# Shaping a nanobody against ribosomal silencing factor RsfS

A tryptophan on a helix of RsfS, from Chloroflexota, marks the site this nanobody is modelled to cover. Around it, helix and strand residues form a largely hydrophobic surface that also carries several acidic side chains.

Target sequence: MNTRWRHSLDALELARHIVDVVEDNKAQDIVLLDLRPDTVIADFFVICNGSSDRQLRALTDYIREGLKEDYKVRPFAVEGKPESGWVLLDYGDVVVHIFTAEQREFYGLESLWGEVANVLLSIQ

Starting nanobody: QLQLVESGGGLVQAGGSMRLSCAASGSISMSLMGWHRQAPGKQRELVAAIVYGLPYYDDSVKGRFTISRDNTKNTVYLQMNSLKVEDTAVYYCARKEGFDSMEEYWGQGTQVTVSS

Modelled complex:
Amino acid sequence: MNTRWRHSLDALELARHIVDVVEDNKAQDIVLLDLRPDTVIADFFVICNGSSDRQLRALTDYIREGLKEDYKVRPFAVEGKPESGWVLLDYGDVVVHIFTAEQREFYGLESLWGEVANVLLSIQ
Amino acid sequence: QLQLVESGGGLVQAGGSMRLSCAASGSISMSLMGWHRQAPGKQRELVAAIVYGLPYYDDSVKGRFTISRDNTKNTVYLQMNSLKVEDTAVYYCARKEGFDSMEEYWGQGTQVTVSS
């Protein structure tokens, strides 16, 4: 099943659902970036913090289990490791970045793209 | 330890094109990779960056330069089109890696000279 072609489930709806999942599970500093104004391989980034490698692992699991249960959707890839402080979940049109605060500051992804991407949501 | 080696620089006339390559000695799949440049007497500036296929460009090069990467070759590219004299600089490949050490890694640089 290709979620890009289902009329009732689009990339924004999927991204907002992921935001709800991570918020409900105590992720911090949640940002949803709209990348569509430029030519890119993804439509949205969801970026958030976990407080520990255990929470990064838990958030990863909650997202994967929730999307599987609610939408029958699996990620194309899961990259990185909780103990590294950065996990990436690739859902195609939506890419999720889960950081520890220190690694998020170091990489600075939203600072880098903040001038060209629209921030749709910011939850602290 | 990770090493970065730039290549592809040289002399080109204004309006021309050039492709730079940056070969890494290790995996770049979870790295923020970037190209920076430093003109004589100026500070090094970020030109383009790429993380997981998402490119960023400085306004001065947007529409003219394209960054890309090949994870199977651990190589990042900078395709430079419609080159201008002000693009003349030493171009450096950079990698941000946060696992264990939070270090930035830099290549030795490659000279790009654009003549009018």

All structures and binding outcomes here are computational estimates, and none has been measured. Numbering is sequential along each chain and follows no antibody scheme. Mutations are always in the nanobody.

At the start, the nanobody's CDR2 loop surrounds that tryptophan, target Trp113. CDR1 reaches target Trp86, and CDR3 lies along the helix bearing target Phe106 and Tyr107. Each variant is built on the running best, initially the starting design, and compared with it.

## CDR1 and CDR3 on either side of the site

Met30Asn + Met102Ser is expected to reduce affinity sharply. In CDR1, Met30 rests on target Glu79, Gly80, Trp86 and Leu88, while Met102 of CDR3 covers target Glu102, Gln103 and Phe106. The variant cannot be placed reliably. Short polar side chains probably forfeit that packing, though neither mutation can be singled out.

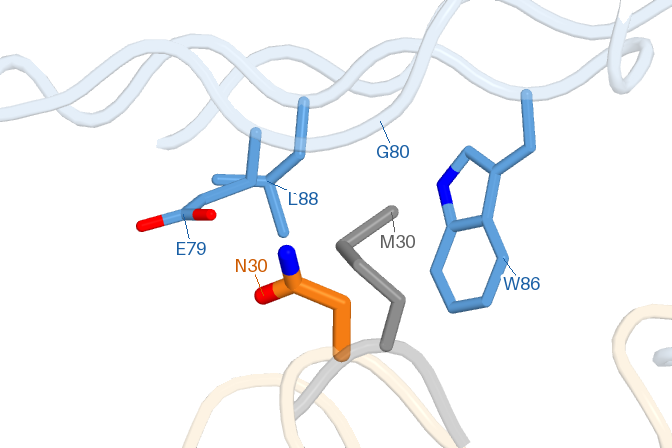
Met30Asn, overlaid on the earlier pose, near target Glu79, Gly80, Trp86 and Leu88, with the old side chain gray, the new orange and the target blue. Throughout, dashed lines are the polar contacts of just the one model drawn; some don't hold up in repeat predictions, and the text doesn't count them.

Phe99Gly is expected to enhance affinity. The CDR3 ring that lay against target Glu83 and Ser84 disappears, and Gly99 takes over from its neighbour Gly98 a backbone hydrogen bond to target Gln103. Glycine's flexibility may let the loop settle more comfortably against the helix. This variant becomes the running best.

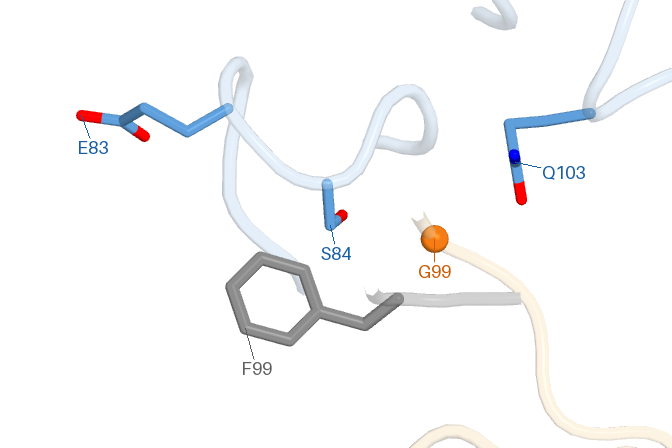
Phe99Gly beside target Glu83, Ser84 and Gln103.

## CDR2 and CDR3 around target Trp113 and Phe106

Leu54Val + Glu97Gln is predicted to enhance affinity, and both mutations carry forward. In CDR2, Leu54 touches target Ile41, Phe45, Val95 and Trp113; valine keeps only the aromatic partners. CDR3 position 97 grazes target Phe106 and Tyr107 before and after, and binder Met30 picks up target Leu88. An easier fit or the removal of a negative charge could be responsible.

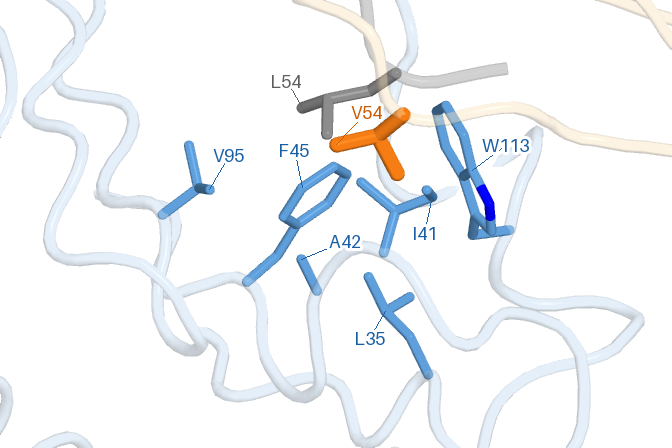
Leu54Val among target Ile41, Phe45, Val95 and Trp113.

Tyr56Val is expected to reduce affinity greatly. This CDR2 tyrosine spreads across target Leu112, Trp113 and Val116, and without it no dependable binding arrangement emerges. Valine is hydrophobic, but probably too short to replace the ring.

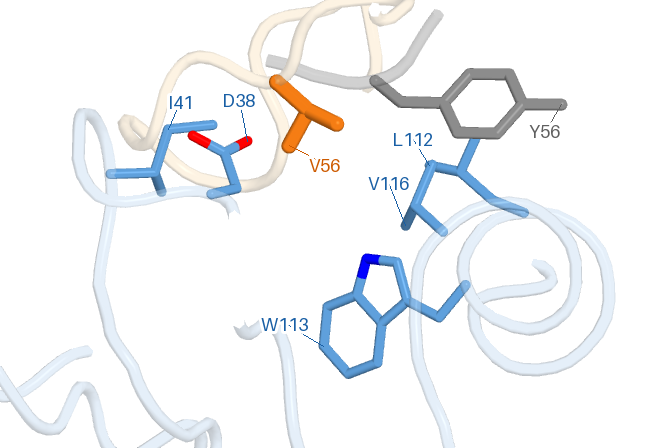
Tyr56Val near target Leu112, Trp113 and Val116.

With Gly53Arg + Met102Leu, enhanced affinity is expected. Gly53 in CDR2 scarcely reaches target Ile41, whereas arginine forms a salt bridge with target Asp90 and hydrogen bonds to the backbone of target Ile41 and Gly92. Leu102 retains target Glu102 and Phe106 but releases Gln103, and binder Met30 leaves target Leu88. The new polar network is a plausible cause, although arginine is not tested alone. Both mutations join the running best.

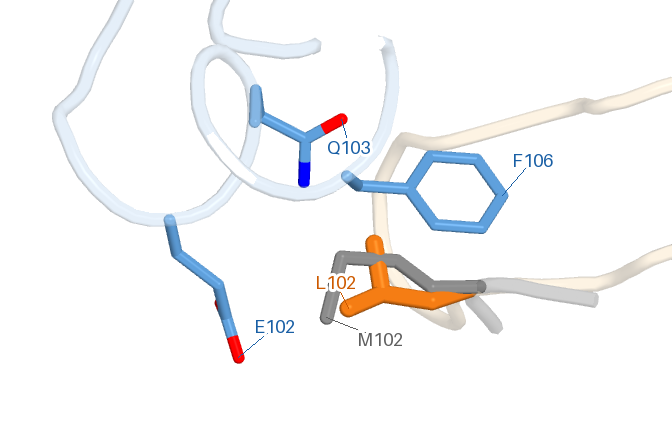
Met102Leu against target Glu102, Gln103 and Phe106.

Pro55Leu + Gln97Phe is predicted to reduce affinity severely. Pro55 in CDR2 sits against target Ile41, and Gln97 of CDR3 only skims the helix. The variant's placement is too uncertain to assign contacts. Proline restricts the backbone, so its loss might unsettle CDR2, but the phenylalanine could also contribute.

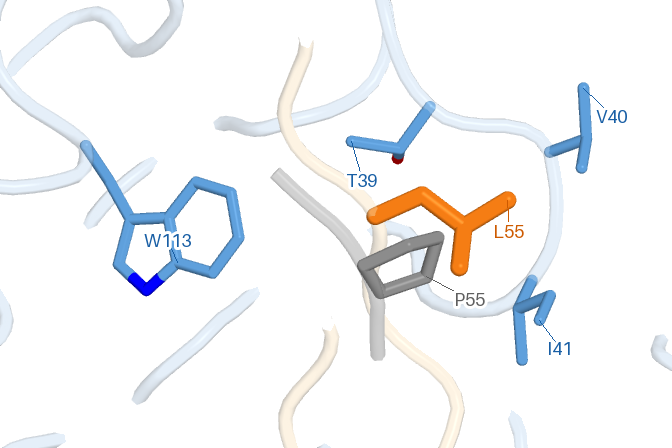
Pro55Leu near target Thr39, Val40, Ile41 and Trp113.

Ala49Trp is expected to leave affinity about unchanged. Either side chain at this CDR2 position meets target Leu112, and binder Leu32 adds contacts with target Trp86 and Leu109. There seems to be room for the large ring but no net benefit, so the running best keeps alanine.

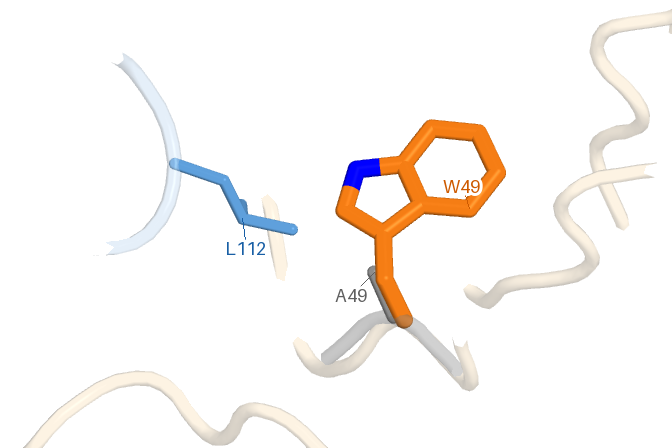
Ala49Trp beside target Leu112.

For Pro55Ser + Gln97Arg, the prediction is reduced affinity. Serine gives up proline's contact with target Ile41 and merely brushes target Trp113, while binder Arg53 now leans on that isoleucine. Arg97 of CDR3 stays peripheral. A looser CDR2 is one possible explanation, though the added charge may matter too.

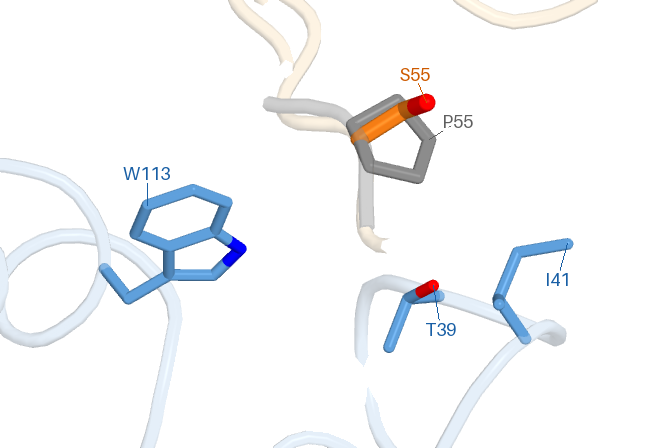
Pro55Ser with target Thr39, Ile41 and Trp113.

Val54Trp + Lys96Ile is expected to reduce affinity steeply. Tryptophan extends valine's contacts to target Ile41, Leu88, Val95 and His97 and hydrogen bonds to the Ile41 backbone. Its CDR2 neighbours Val51, Pro55 and Tyr56, however, lose target Leu109, Ile41 and Trp113, respectively. In CDR3, Lys96 lies along target Phe106 and Tyr107 and bonds to the Phe106 backbone; isoleucine holds no lasting contact. Crowding in one loop and a lost anchor in the other may both count.

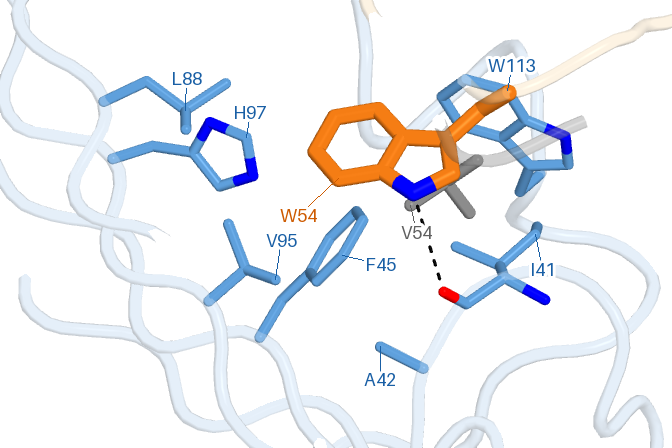
Val54Trp among target Ile41, Phe45, Leu88, Val95, His97 and Trp113.

Pro55Thr + Gly98Trp is predicted to reduce affinity greatly. Threonine trades packing on target Ile41, which binder Arg53 takes up, for a backbone hydrogen bond to target Trp113. In CDR3, Trp98 keeps the backbone bond to target Tyr107, lies against target Ser84, Gln103 and Tyr107, and bonds to Gln103 as binder Gly99 lets go of it. These contacts do not readily explain so large a drop.

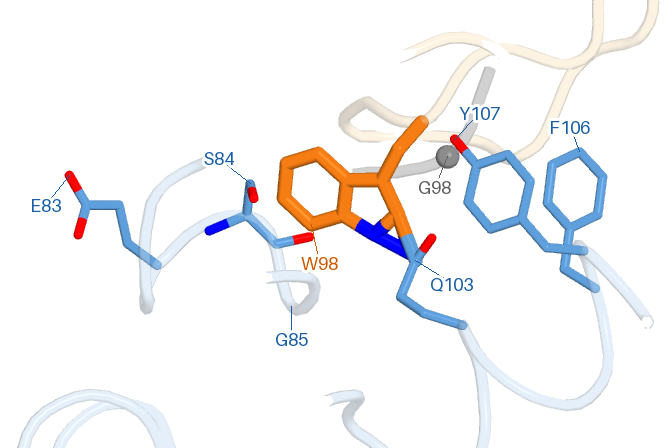
Gly98Trp near target Ser84, Gln103, Phe106 and Tyr107.

## The flanks at binder positions 30 and 102

A large reduction in affinity is expected from Met30Asn + Leu102Tyr. Asparagine retains target Gly80 but loses Glu79 and Trp86. Tyrosine keeps leucine's partners and adds packing and a hydrogen bond with target Gln103. Both variants containing Asn30 fare badly, which suggests that methionine's nonpolar reach matters, although each also alters position 102.

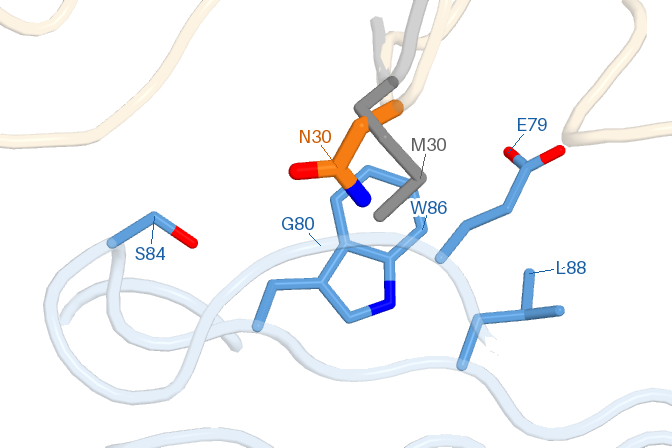
Met30Asn beside target Glu79, Gly80, Trp86 and Leu88.

Leu102Pro is expected to reduce affinity. Proline still meets target Phe106 but no longer Glu102, and binder Tyr52 slips away from target Glu79. Shorter reach or a constrained backbone may make proline a poorer match for this helix.

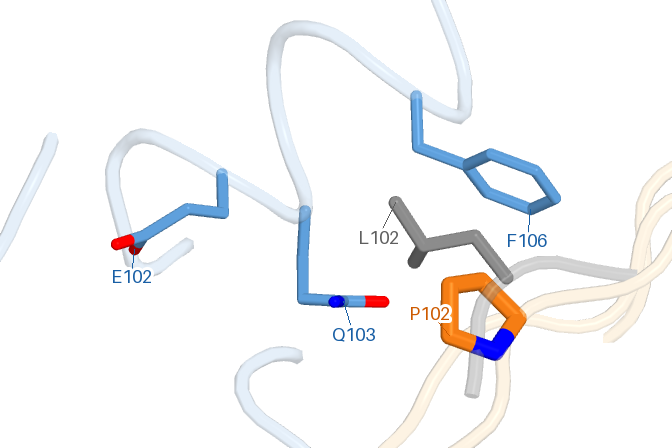
Leu102Pro against target Glu102, Gln103 and Phe106.

## The target's Ile41 loop and Phe106 helix

Pro55Tyr is predicted to reduce affinity sharply. Tyrosine preserves the contact with target Ile41, which binder Arg53 now also presses against, and gains a backbone hydrogen bond to target Trp113. The contacts leave the loss unexplained. As a lone mutation, it shows that position 55 itself matters, perhaps because proline shapes CDR2 in a way that tyrosine, leucine, serine and threonine cannot.

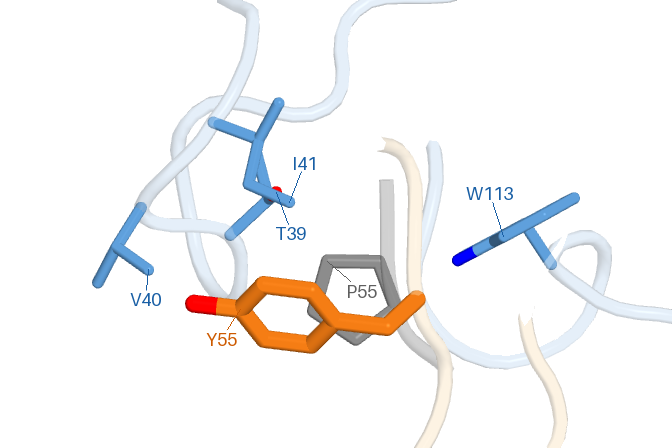
Pro55Tyr near target Thr39, Val40, Ile41 and Trp113.

With Arg53Tyr + Leu102Trp, greatly reduced affinity is expected. Tyrosine only grazes target Ile41, giving up arginine's backbone partners and its salt bridge to target Asp90. Tryptophan fails to settle where leucine lay on the helix, and binder Tyr52 loses target Glu79. Both loops appear to lose grip, despite a new backbone bond from binder Pro55 to target Trp113.

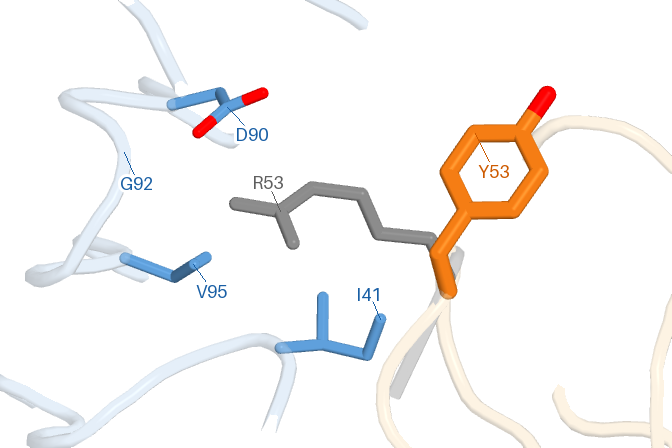
Arg53Tyr with target Ile41, Asp90, Gly92 and Val95.

Lys96Ile + Gln97Phe is expected to reduce affinity severely. Phenylalanine now rests on target Phe106, but isoleucine again loses lysine's hold. The backbone bonds from binder Gly98 and Gly99 to target Tyr107 and Gln103 vanish, and binder Leu32 shifts from target Tyr107 to Leu112 and Trp113. Lysine, with a nonpolar stem and a hydrogen-bonding tip, may help position the whole of CDR3.

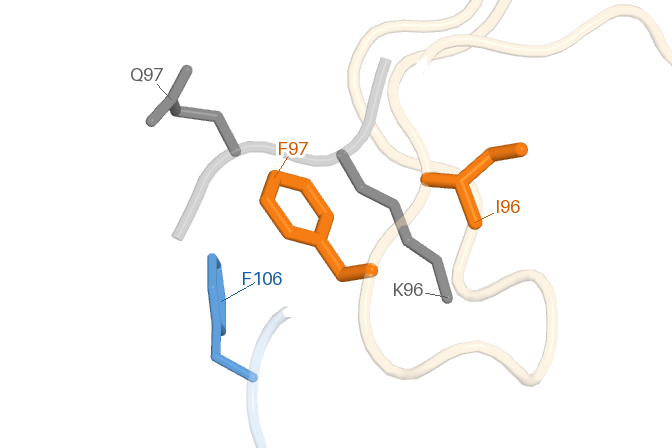
Lys96Ile + Gln97Phe beside target Phe106, with the old binder overlaid on the new pose.

Arg53Ile + Glu103Phe is predicted to reduce affinity strongly. Isoleucine touches target Arg4 and Ile41, but its side chain can form neither a salt bridge nor hydrogen bonds. Binder position 103, in CDR3, hardly reaches target Phe106 in either form, so the lost arginine network seems the likelier cause.

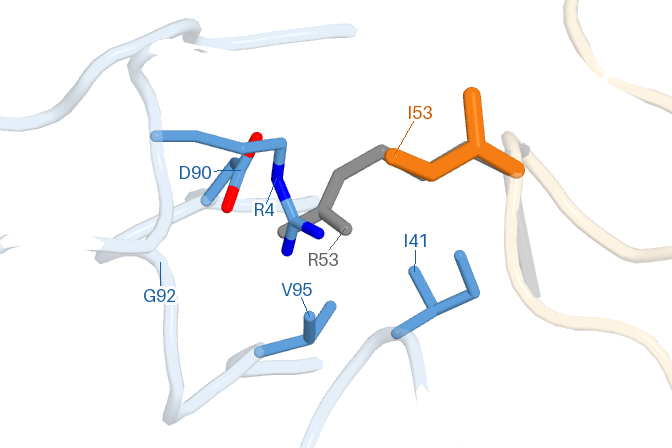
Arg53Ile near target Arg4, Ile41, Asp90 and Gly92.

For Ser31Met + Val54Trp, a steep reduction in affinity is expected. CDR1 position 31 loses its faint contact with target Trp86. Tryptophan again reaches well beyond valine's partners, while binder Val51 loses target Leu109, Pro55 loses target Ile41, and Arg53 loses its bond to target Gly92. Similar losses in both Trp54 variants suggest that the ring gains contacts by displacing its neighbours.

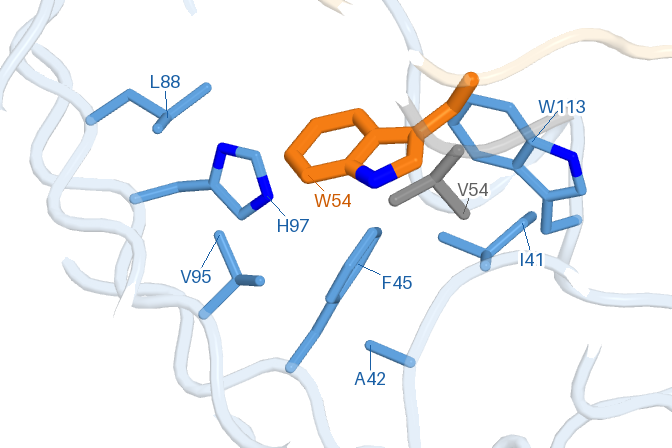
Val54Trp with target Ile41, Phe45, Leu88, Val95, His97 and Trp113.

Arg53Met + Gly99His is expected to reduce affinity. Methionine is long but uncharged, and replaces arginine's polar network with a glancing touch on target Ile41, which binder Pro55 releases. Histidine keeps the backbone bond to target Gln103 and adds contact with target Ser84. Added packing from binder Met30 and Val51 apparently does not compensate.

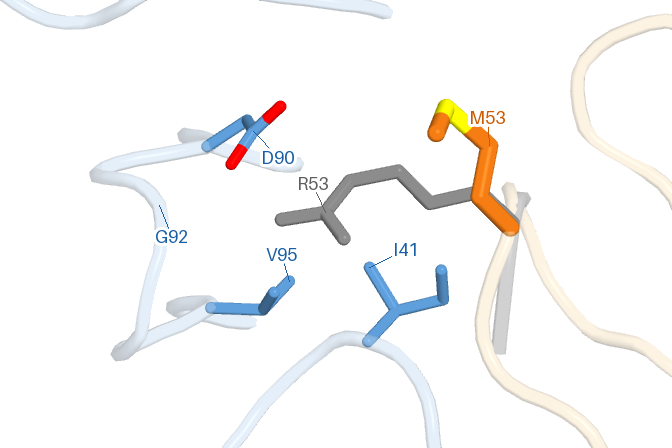
Arg53Met beside target Ile41, Asp90, Gly92 and Val95.

Leu102Phe + Glu103Pro is predicted to reduce affinity. Leucine's packing on target Glu102 and Phe106 disappears, as does glutamate's slight touch on Phe106, and neither replacement stays in contact. The ring may fit poorly, or proline may bend CDR3 away.

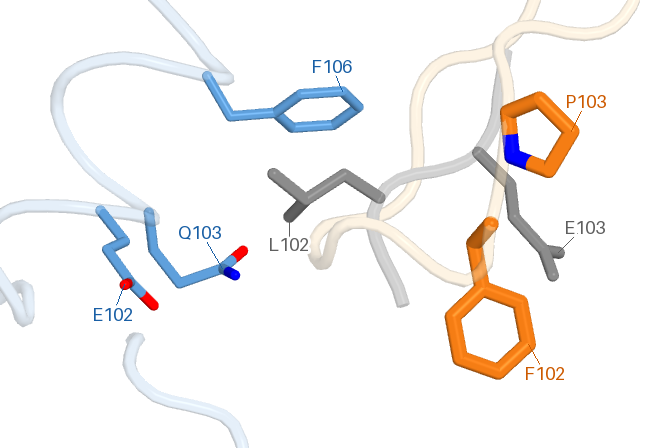
Leu102Phe + Glu103Pro near target Glu102, Gln103 and Phe106.

## The whole interface

The best design overall carries Gly53Arg + Leu54Val + Glu97Gln + Phe99Gly + Met102Leu, which together are expected to enhance affinity greatly over the start. Its interface is predicted with confidence and includes a salt bridge from framework Lys62 to target Asp38.

Final nanobody: QLQLVESGGGLVQAGGSMRLSCAASGSISMSLMGWHRQAPGKQRELVAAIVYRVPYYDDSVKGRFTISRDNTKNTVYLQMNSLKVEDTAVYYCARKQGGDSLEEYWGQGTQVTVSS

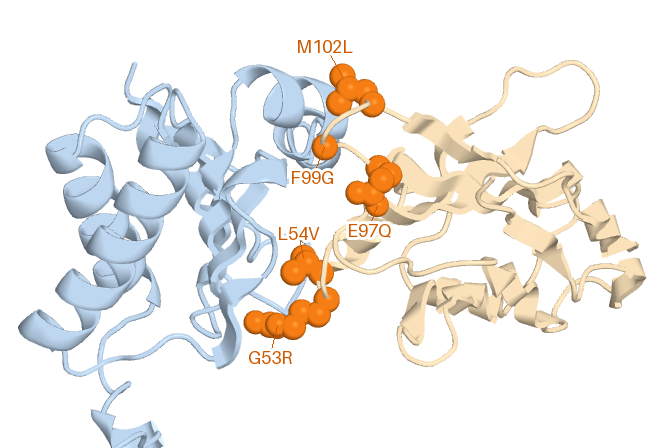
The final complex, with the target pale blue, the nanobody pale orange and side chains that differ from the start as orange spheres.

The predictions favor a binder that covers the hydrophobic surface of RsfS without crowding it and adds polar anchors alongside. In CDR2, that means modest nonpolar side chains at 51 and 54, proline at 55 and a broad tyrosine ring at 56 over target Leu112 and Trp113, with binder Tyr52 and Arg53 engaging target Asp90. CDR1 appears to need methionine's reach at 30 toward target Trp86. Along the target's Phe106 helix, the favored CDR3 has Lys96, glycines at 98 and 99 that bond through their backbones, and a medium aliphatic residue at 102.

The predictions disfavor replacing binder Pro55, shrinking Tyr56, and placing phenylalanine at 99 or proline at 102. Paired mutations argue, less directly, against losing Met30, Arg53 or Lys96, and against large aromatics at 54, 98 or 102. On this target, extra contacts alone are a poor guide to predicted affinity, so each mutation is best judged together with what its neighbours keep.